Q: The target is the Spore coat protein U domain-containing protein from Pseudomonas: MFKKKMTSLILAASLASLAGVTAAQPIASTMNFCTKISGAIPAGTVNPGEQQVIYGPYTVTCGTTSHHFNVTGASGQVPVFVQQLQAGSWSSVTGKTYDPSGLFGAGTFRLVIDNVQSPVPTSYSGSYVVPM

The starting minibinder is: DYEIYAQDPKGNYLFEEDGLPKKEVREKLQEAYDYFYYLLKKAKKKDKDIERILRQIRRILRILA

Predicted structure:
Amino acid sequence: MFKKKMTSLILAASLASLAGVTAAQPIASTMNFCTKISGAIPAGTVNPGEQQVIYGPYTVTCGTTSHHFNVTGASGQVPVFVQQLQAGSWSSVTGKTYDPSGLFGAGTFRLVIDNVQSPVPTSYSGSYVVPM
Amino acid sequence: DYEIYAQDPKGNYLFEEDGLPKKEVREKLQEAYDYFYYLLKKAKKKDKDIERILRQIRRILRILA
């Protein structure tokens, strides 16, 4: 389901609606602009016993909002986790999971496939929707 | 594809539009910038919130450049 469209004329009307009829109550006092980008995680493989970054790093300056990932392999679900760069090193902000989507604040992140417990290569592909 | 949106401090969407090509996002953001810049000039007073919005839009435009 598509959400409301905005154009230059509709932008002005939307601002008036939020501010009411009198004050250009600055919508700015309550508003934070952000953009998300979506795309495909290119197909690939990860060696047995290894971890591999499959998306990112990407940097988010928006406030807390959703990051969505969908990662699948030829054989089904694939274990992954999201890391955030903290003080010069990467820390996991999810557990190992088949769905690492979540609400995260500003920071620098990457998506990692976890093949440490597998004796065989793991193939993958997927998609993302993340803030900028 | 791109999505543009604005949220209030509680995370509610004030507006949201998805499925946009990059060029359309840049055009809409430039129009929004021009509008808020006009409001800043008209107000005759410093407005920290409008200045913040302008910085947010410029940041996104730089990323999309």

All structures and effects of changes here come from computational prediction, not measurement. What does the binder change I4V do in the first round?

A: I4, on the binder's first strand, only grazes target C34 and T35. The change is predicted to be neutral, so the starting design remains the reference. The binder shifts, but valine's contacts are similarly faint, suggesting the missing methyl contributes little here.

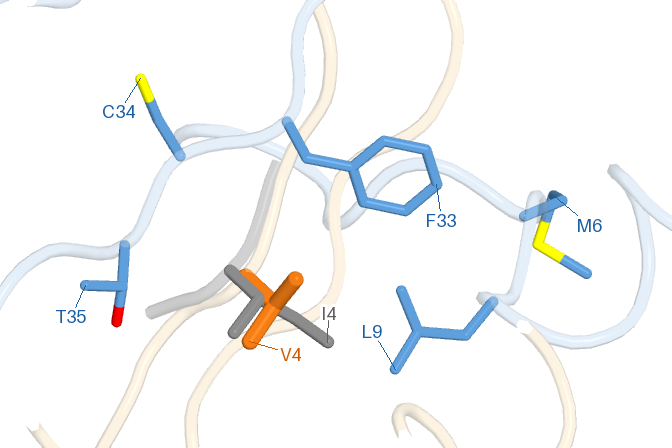
I4V near target F33, C34 and T35, with the old side chain gray, the new one orange and target residues blue. In every panel, a dashed line is a polar contact in that particular model; only those that persist from model to model count as bonds in the text.

Q: What about E3N?

A: E3 pairs its backbone with target K36 and rests against that residue. Predicted binding is about the same, and the reference stays. Asparagine keeps both contacts and adds a backbone hydrogen bond to target T35, so the negative charge seems dispensable.

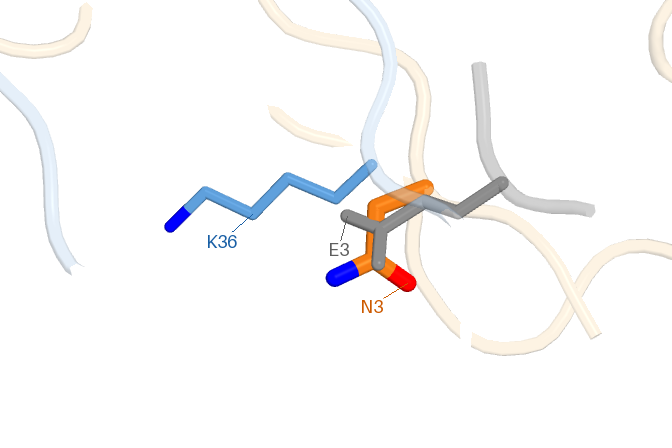
E3N beside target K36.

Q: And Y35E with D49I?

A: Y35, in the first helix, touches target L15; D49, in the second, touches target A28 and S29. The pair is predicted to bind more weakly and is dropped. No reliable pose emerges, so neither change can be singled out.

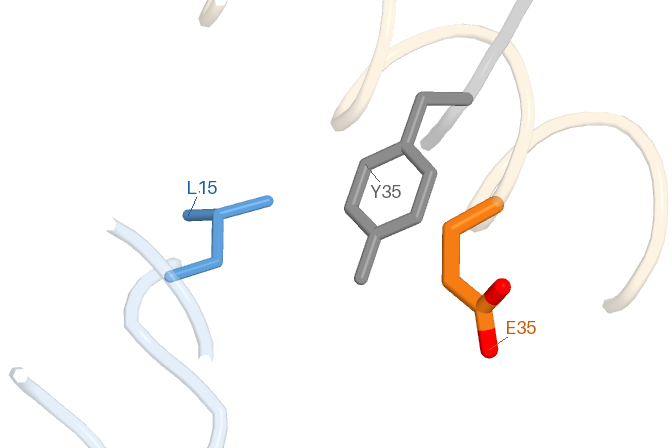
Y35E near target L15, with the variant overlaid on the earlier pose.

Q: How do A6L and R52E fare together?

A: A6, on the first strand, touches target M31. R52, in the second helix, hydrogen-bonds to target N32 and the backbones of A28 and M31. Predicted binding is stronger, and this becomes the reference. In a shifted pose, leucine reaches target L18 and F33, while glutamate has no lasting contact. Extra hydrophobic burial may help, though this round cannot separate the changes.

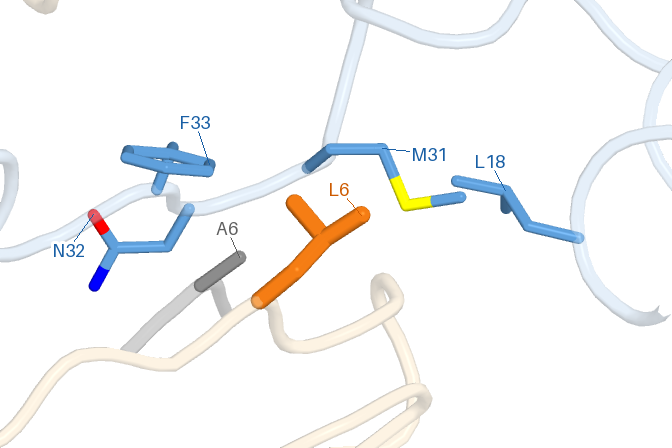
A6L among target L18, M31, N32 and F33.

Q: What follows from L6Q?

A: L6 lies against target L18 and F33. The variant is predicted to bind far more weakly, so leucine stays. Its placement is uncertain, but a polar amide probably suits those hydrophobic neighbors poorly.

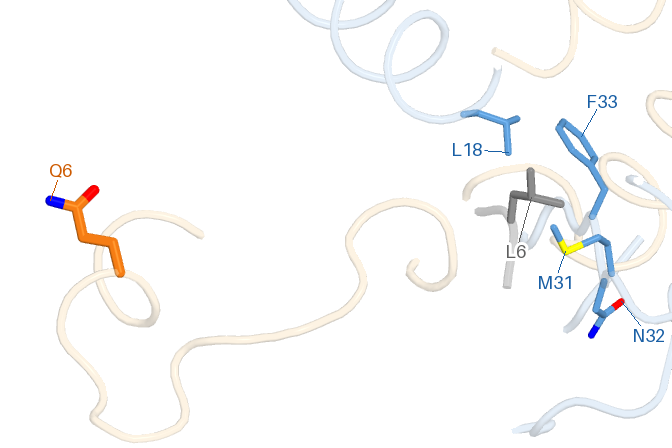
L6Q near target L18 and F33, superimposed on the earlier pose.

Q: What does E17I do?

A: E17, on the second strand, makes no consistent contact with the target. The change is predicted to be strongly deleterious and is discarded. There is no dependable pose, and the contacts do not explain the loss.

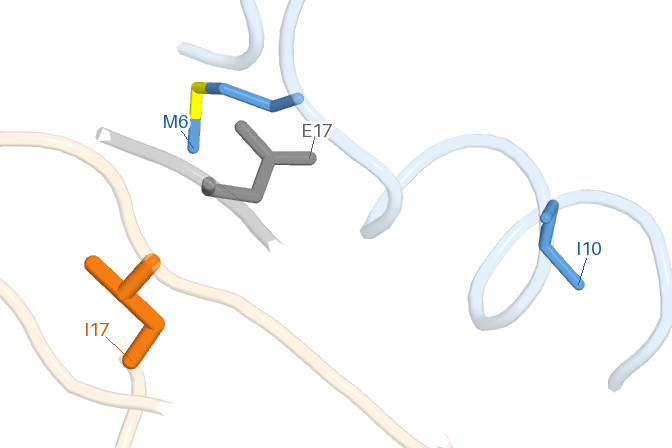
E17I with target M6 and I10.

Q: How about Y5W?

A: Y5, on the first strand, pairs its backbone with target C34, leans on C34 and K36, and hydrogen-bonds to target T65. Predicted binding is weaker, leaving the reference unchanged. The variant cannot be placed reliably; the double ring may be too bulky here.

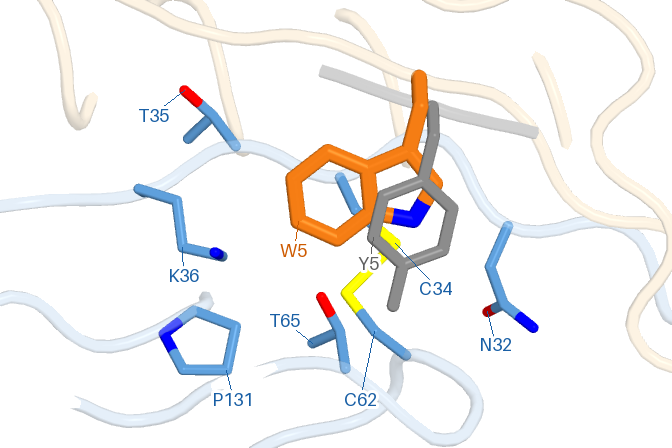
Y5W near target C34, K36 and T65.

Q: And Y5F?

A: The same tyrosine is replaced, with its contacts to target C34, K36 and T65. This change is predicted to be beneficial and joins the reference. The pose adjusts, and phenylalanine keeps the backbone pairing while nestling against all three residues. The site appears to favor a single aromatic ring, with no need for the hydroxyl.

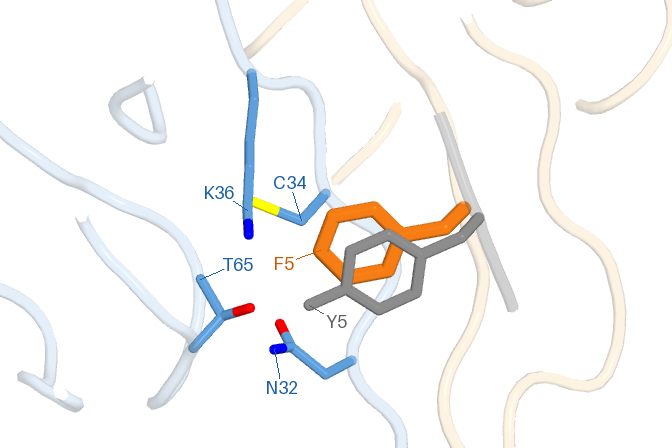
Y5F beside target C34, K36 and T65, with the old binder overlaid on the new pose.

Q: What does I4V do in this reference?

A: I4 now sits against target T35. Predicted binding is much weaker, so isoleucine stays. Valine only brushes target C34, and the binder moves, losing the backbone pairing of its D1 with target S38 and the contact of its F15 with target F33. A methyl that is dispensable in the first round seems to matter once this position is more closely packed.

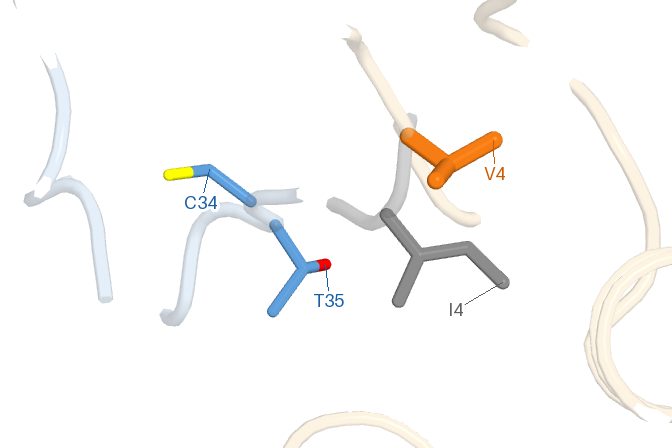
I4V beside target C34 and T35.

Q: What about D18S?

A: D18, on the second strand, just skims target F2. Predicted binding is essentially unchanged, and the change is not kept. The pose shifts and serine finds no stable partner, consistent with a peripheral position.

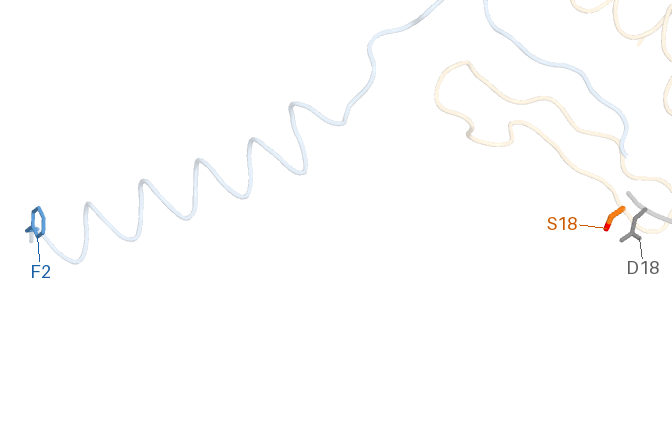
D18S with target F2.

Q: How does F15T with E52L turn out?

A: F15, on the second strand, touches target F33, while E52 has no regular partner. Together they are predicted to be strongly deleterious, and neither is retained. No trustworthy pose results. Removing an aromatic neighbor of target F33 could be costly, but so could losing the glutamate.

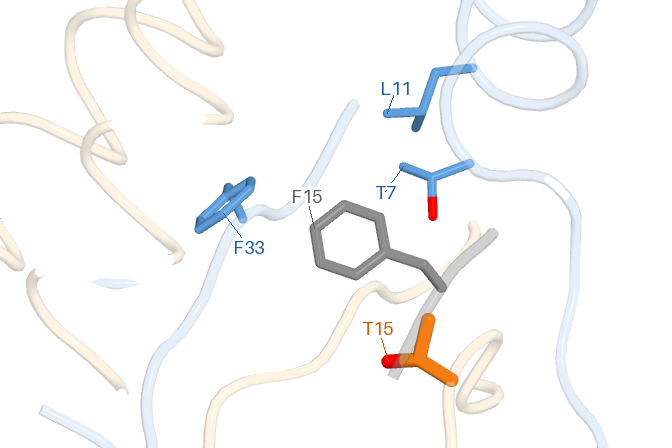
F15T near target T7, L11 and F33, overlaid on the earlier pose.

Q: And E3D with L14Y?

A: E3 pairs with the backbone of target K36; L14, on the second strand, lightly brushes target K5, L11, S14 and M31. This variant is predicted to bind far more weakly and is set aside. Aspartate keeps the pairing and tyrosine meets target V21, Q25 and M31, but the shifted binder's F15 leaves target F33. That trade may be unfavorable, whichever change causes it.

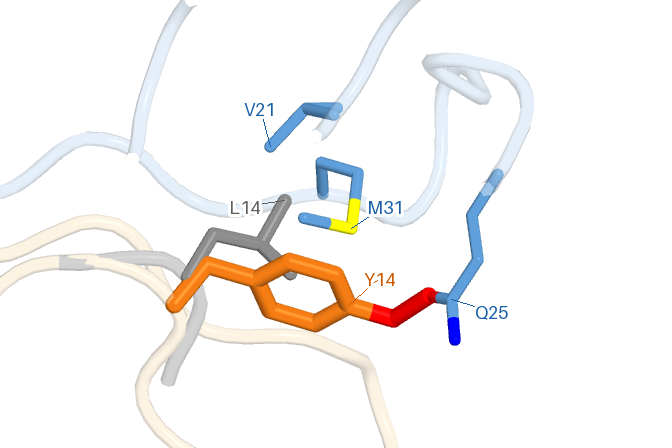
L14Y with target V21, Q25 and M31, the old binder superimposed on the new pose.

Q: What happens with the reversal E52R?

A: E52 still has no steady hold on the target. With arginine, predicted binding is much weaker, so glutamate stays. Arginine hydrogen-bonds to the backbone of target A28 and touches S29, while binder F15 and D49 lose target F33 and M31, respectively. Position 52 thus matters on its own, perhaps because arginine draws the complex into a poorer arrangement.

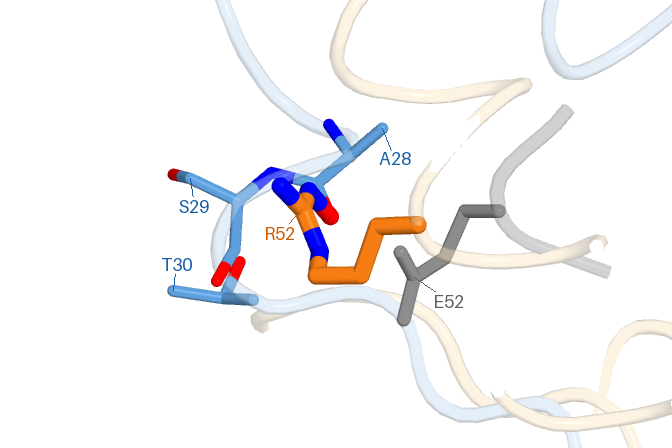
E52R near target A28, S29 and T30.

Q: What about D1L?

A: D1 opens the first strand, making backbone hydrogen bonds with target S38. The change is predicted to be deleterious and is not adopted. Leucine preserves those bonds, but binder F36 loses target L11, and binder R59 loses its bond to the backbone of target T61. The local contacts offer no explanation.

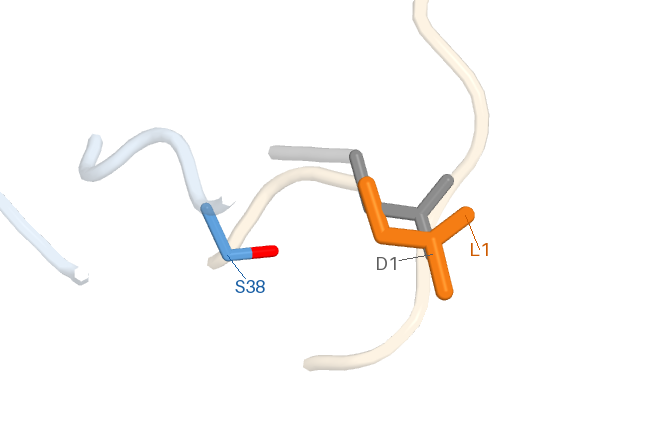
D1L beside target S38.

Q: How does Q7V fare?

A: Q7, further along that strand, pairs its backbone with target N32. Predicted binding is far weaker, and glutamine remains. No clear pose is found. Valine could in principle make the same backbone bond, so the side chain probably matters in a way these contacts do not reveal.

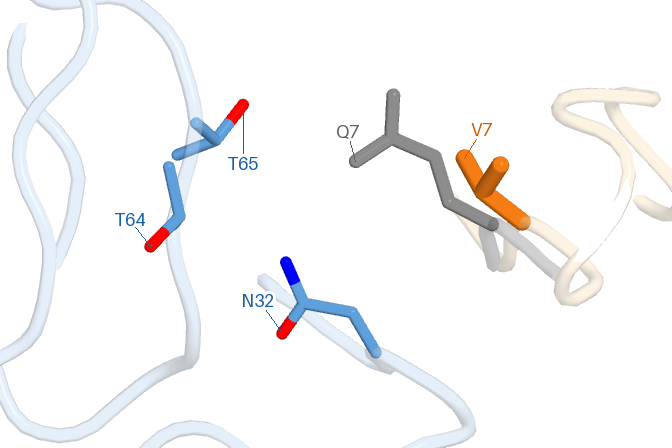
Q7V near target N32, T64 and T65, overlaid on the earlier pose.

Q: And F36L?

A: F36, in the first helix, contacts target L11 and F33. The variant is predicted to bind much more weakly, so the reference holds. Leucine meets target L15 and A16 instead, and in the altered pose binder D1 and Y2 lose target S38 and I37. The aromatic ring may help keep the binder seated around target F33.

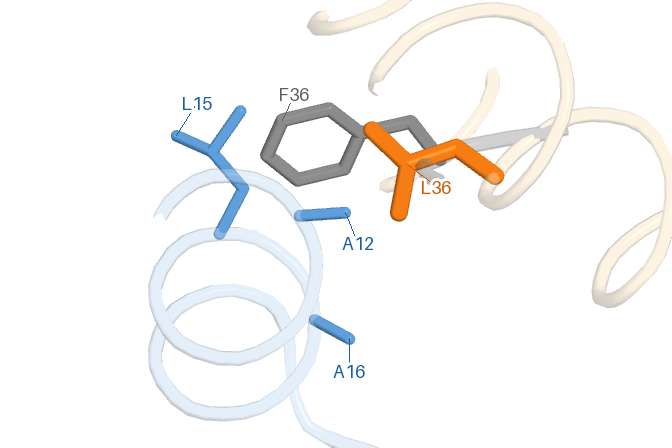
F36L with target A12, L15 and A16, the old binder overlaid on the new pose.

Q: What does I60Y do?

A: I60, in the second helix, rests on target C34 and T35. The variant is predicted to bind more tightly and becomes the reference. With a shift in pose, tyrosine keeps those contacts, adds target F33 and M132, and hydrogen-bonds to the backbones of target T35 and M132. Its ring likely fills more space while its hydroxyl satisfies backbone polar groups.

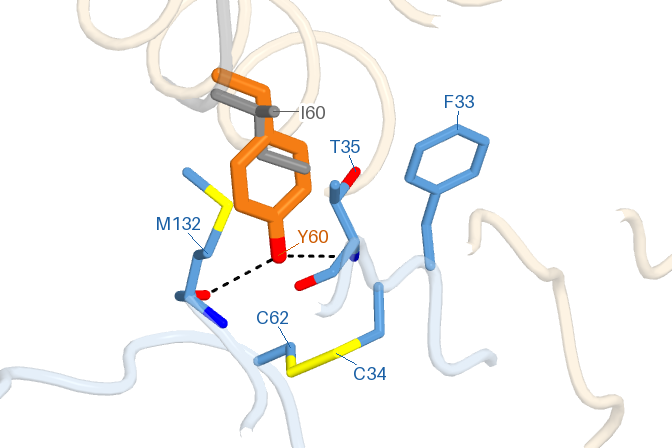
I60Y among target F33, C34, T35 and M132, with the old binder superimposed on the new pose.

Q: Which design is best overall?

A: The one carrying Y5F, A6L, R52E and I60Y, which has a confidently modelled interface and is predicted to bind far more tightly than the start: DYEIFLQDPKGNYLFEEDGLPKKEVREKLQEAYDYFYYLLKKAKKKDKDIEEILRQIRRYLRILA

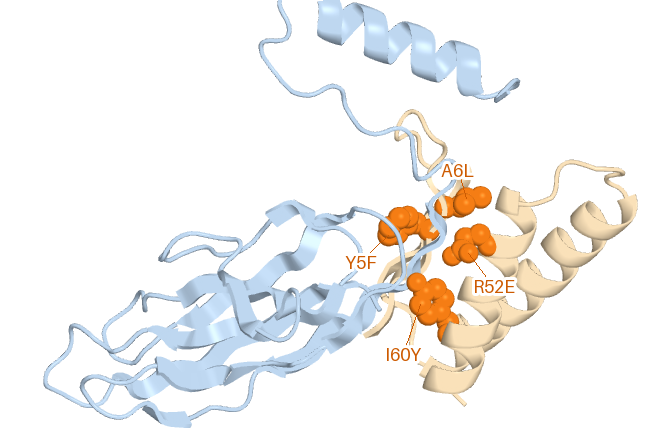
The final complex, with the target pale blue, the binder pale orange and side chains that differ from the start as orange spheres.

Q: What does this target want from a binder?

A: The predictions favor a strand whose positions 1, 3, 5 and 7 pair with the backbones of target S38, K36, C34 and N32. They also favor a hydrophobic cluster around target F33, built from binder I4, L6, F15, L29, A32, I53, I57 and Y60, with binder Y2, I63 and L64 against target M132.

Among the side chains tried, they prefer phenylalanine at binder position 5, leucine at 6, glutamate at 52 and tyrosine at 60, where one residue supplies both packing and hydrogen bonds. They disfavor tryptophan at 5, a polar amide at 6, arginine at 52 and, in the later references, smaller side chains at 4 and 36. The hydrophobic replacements tried for binder D1, Q7 and E17 are also predicted to weaken binding, as are changes that gain contacts elsewhere while pulling the binder's aromatic rings off target F33.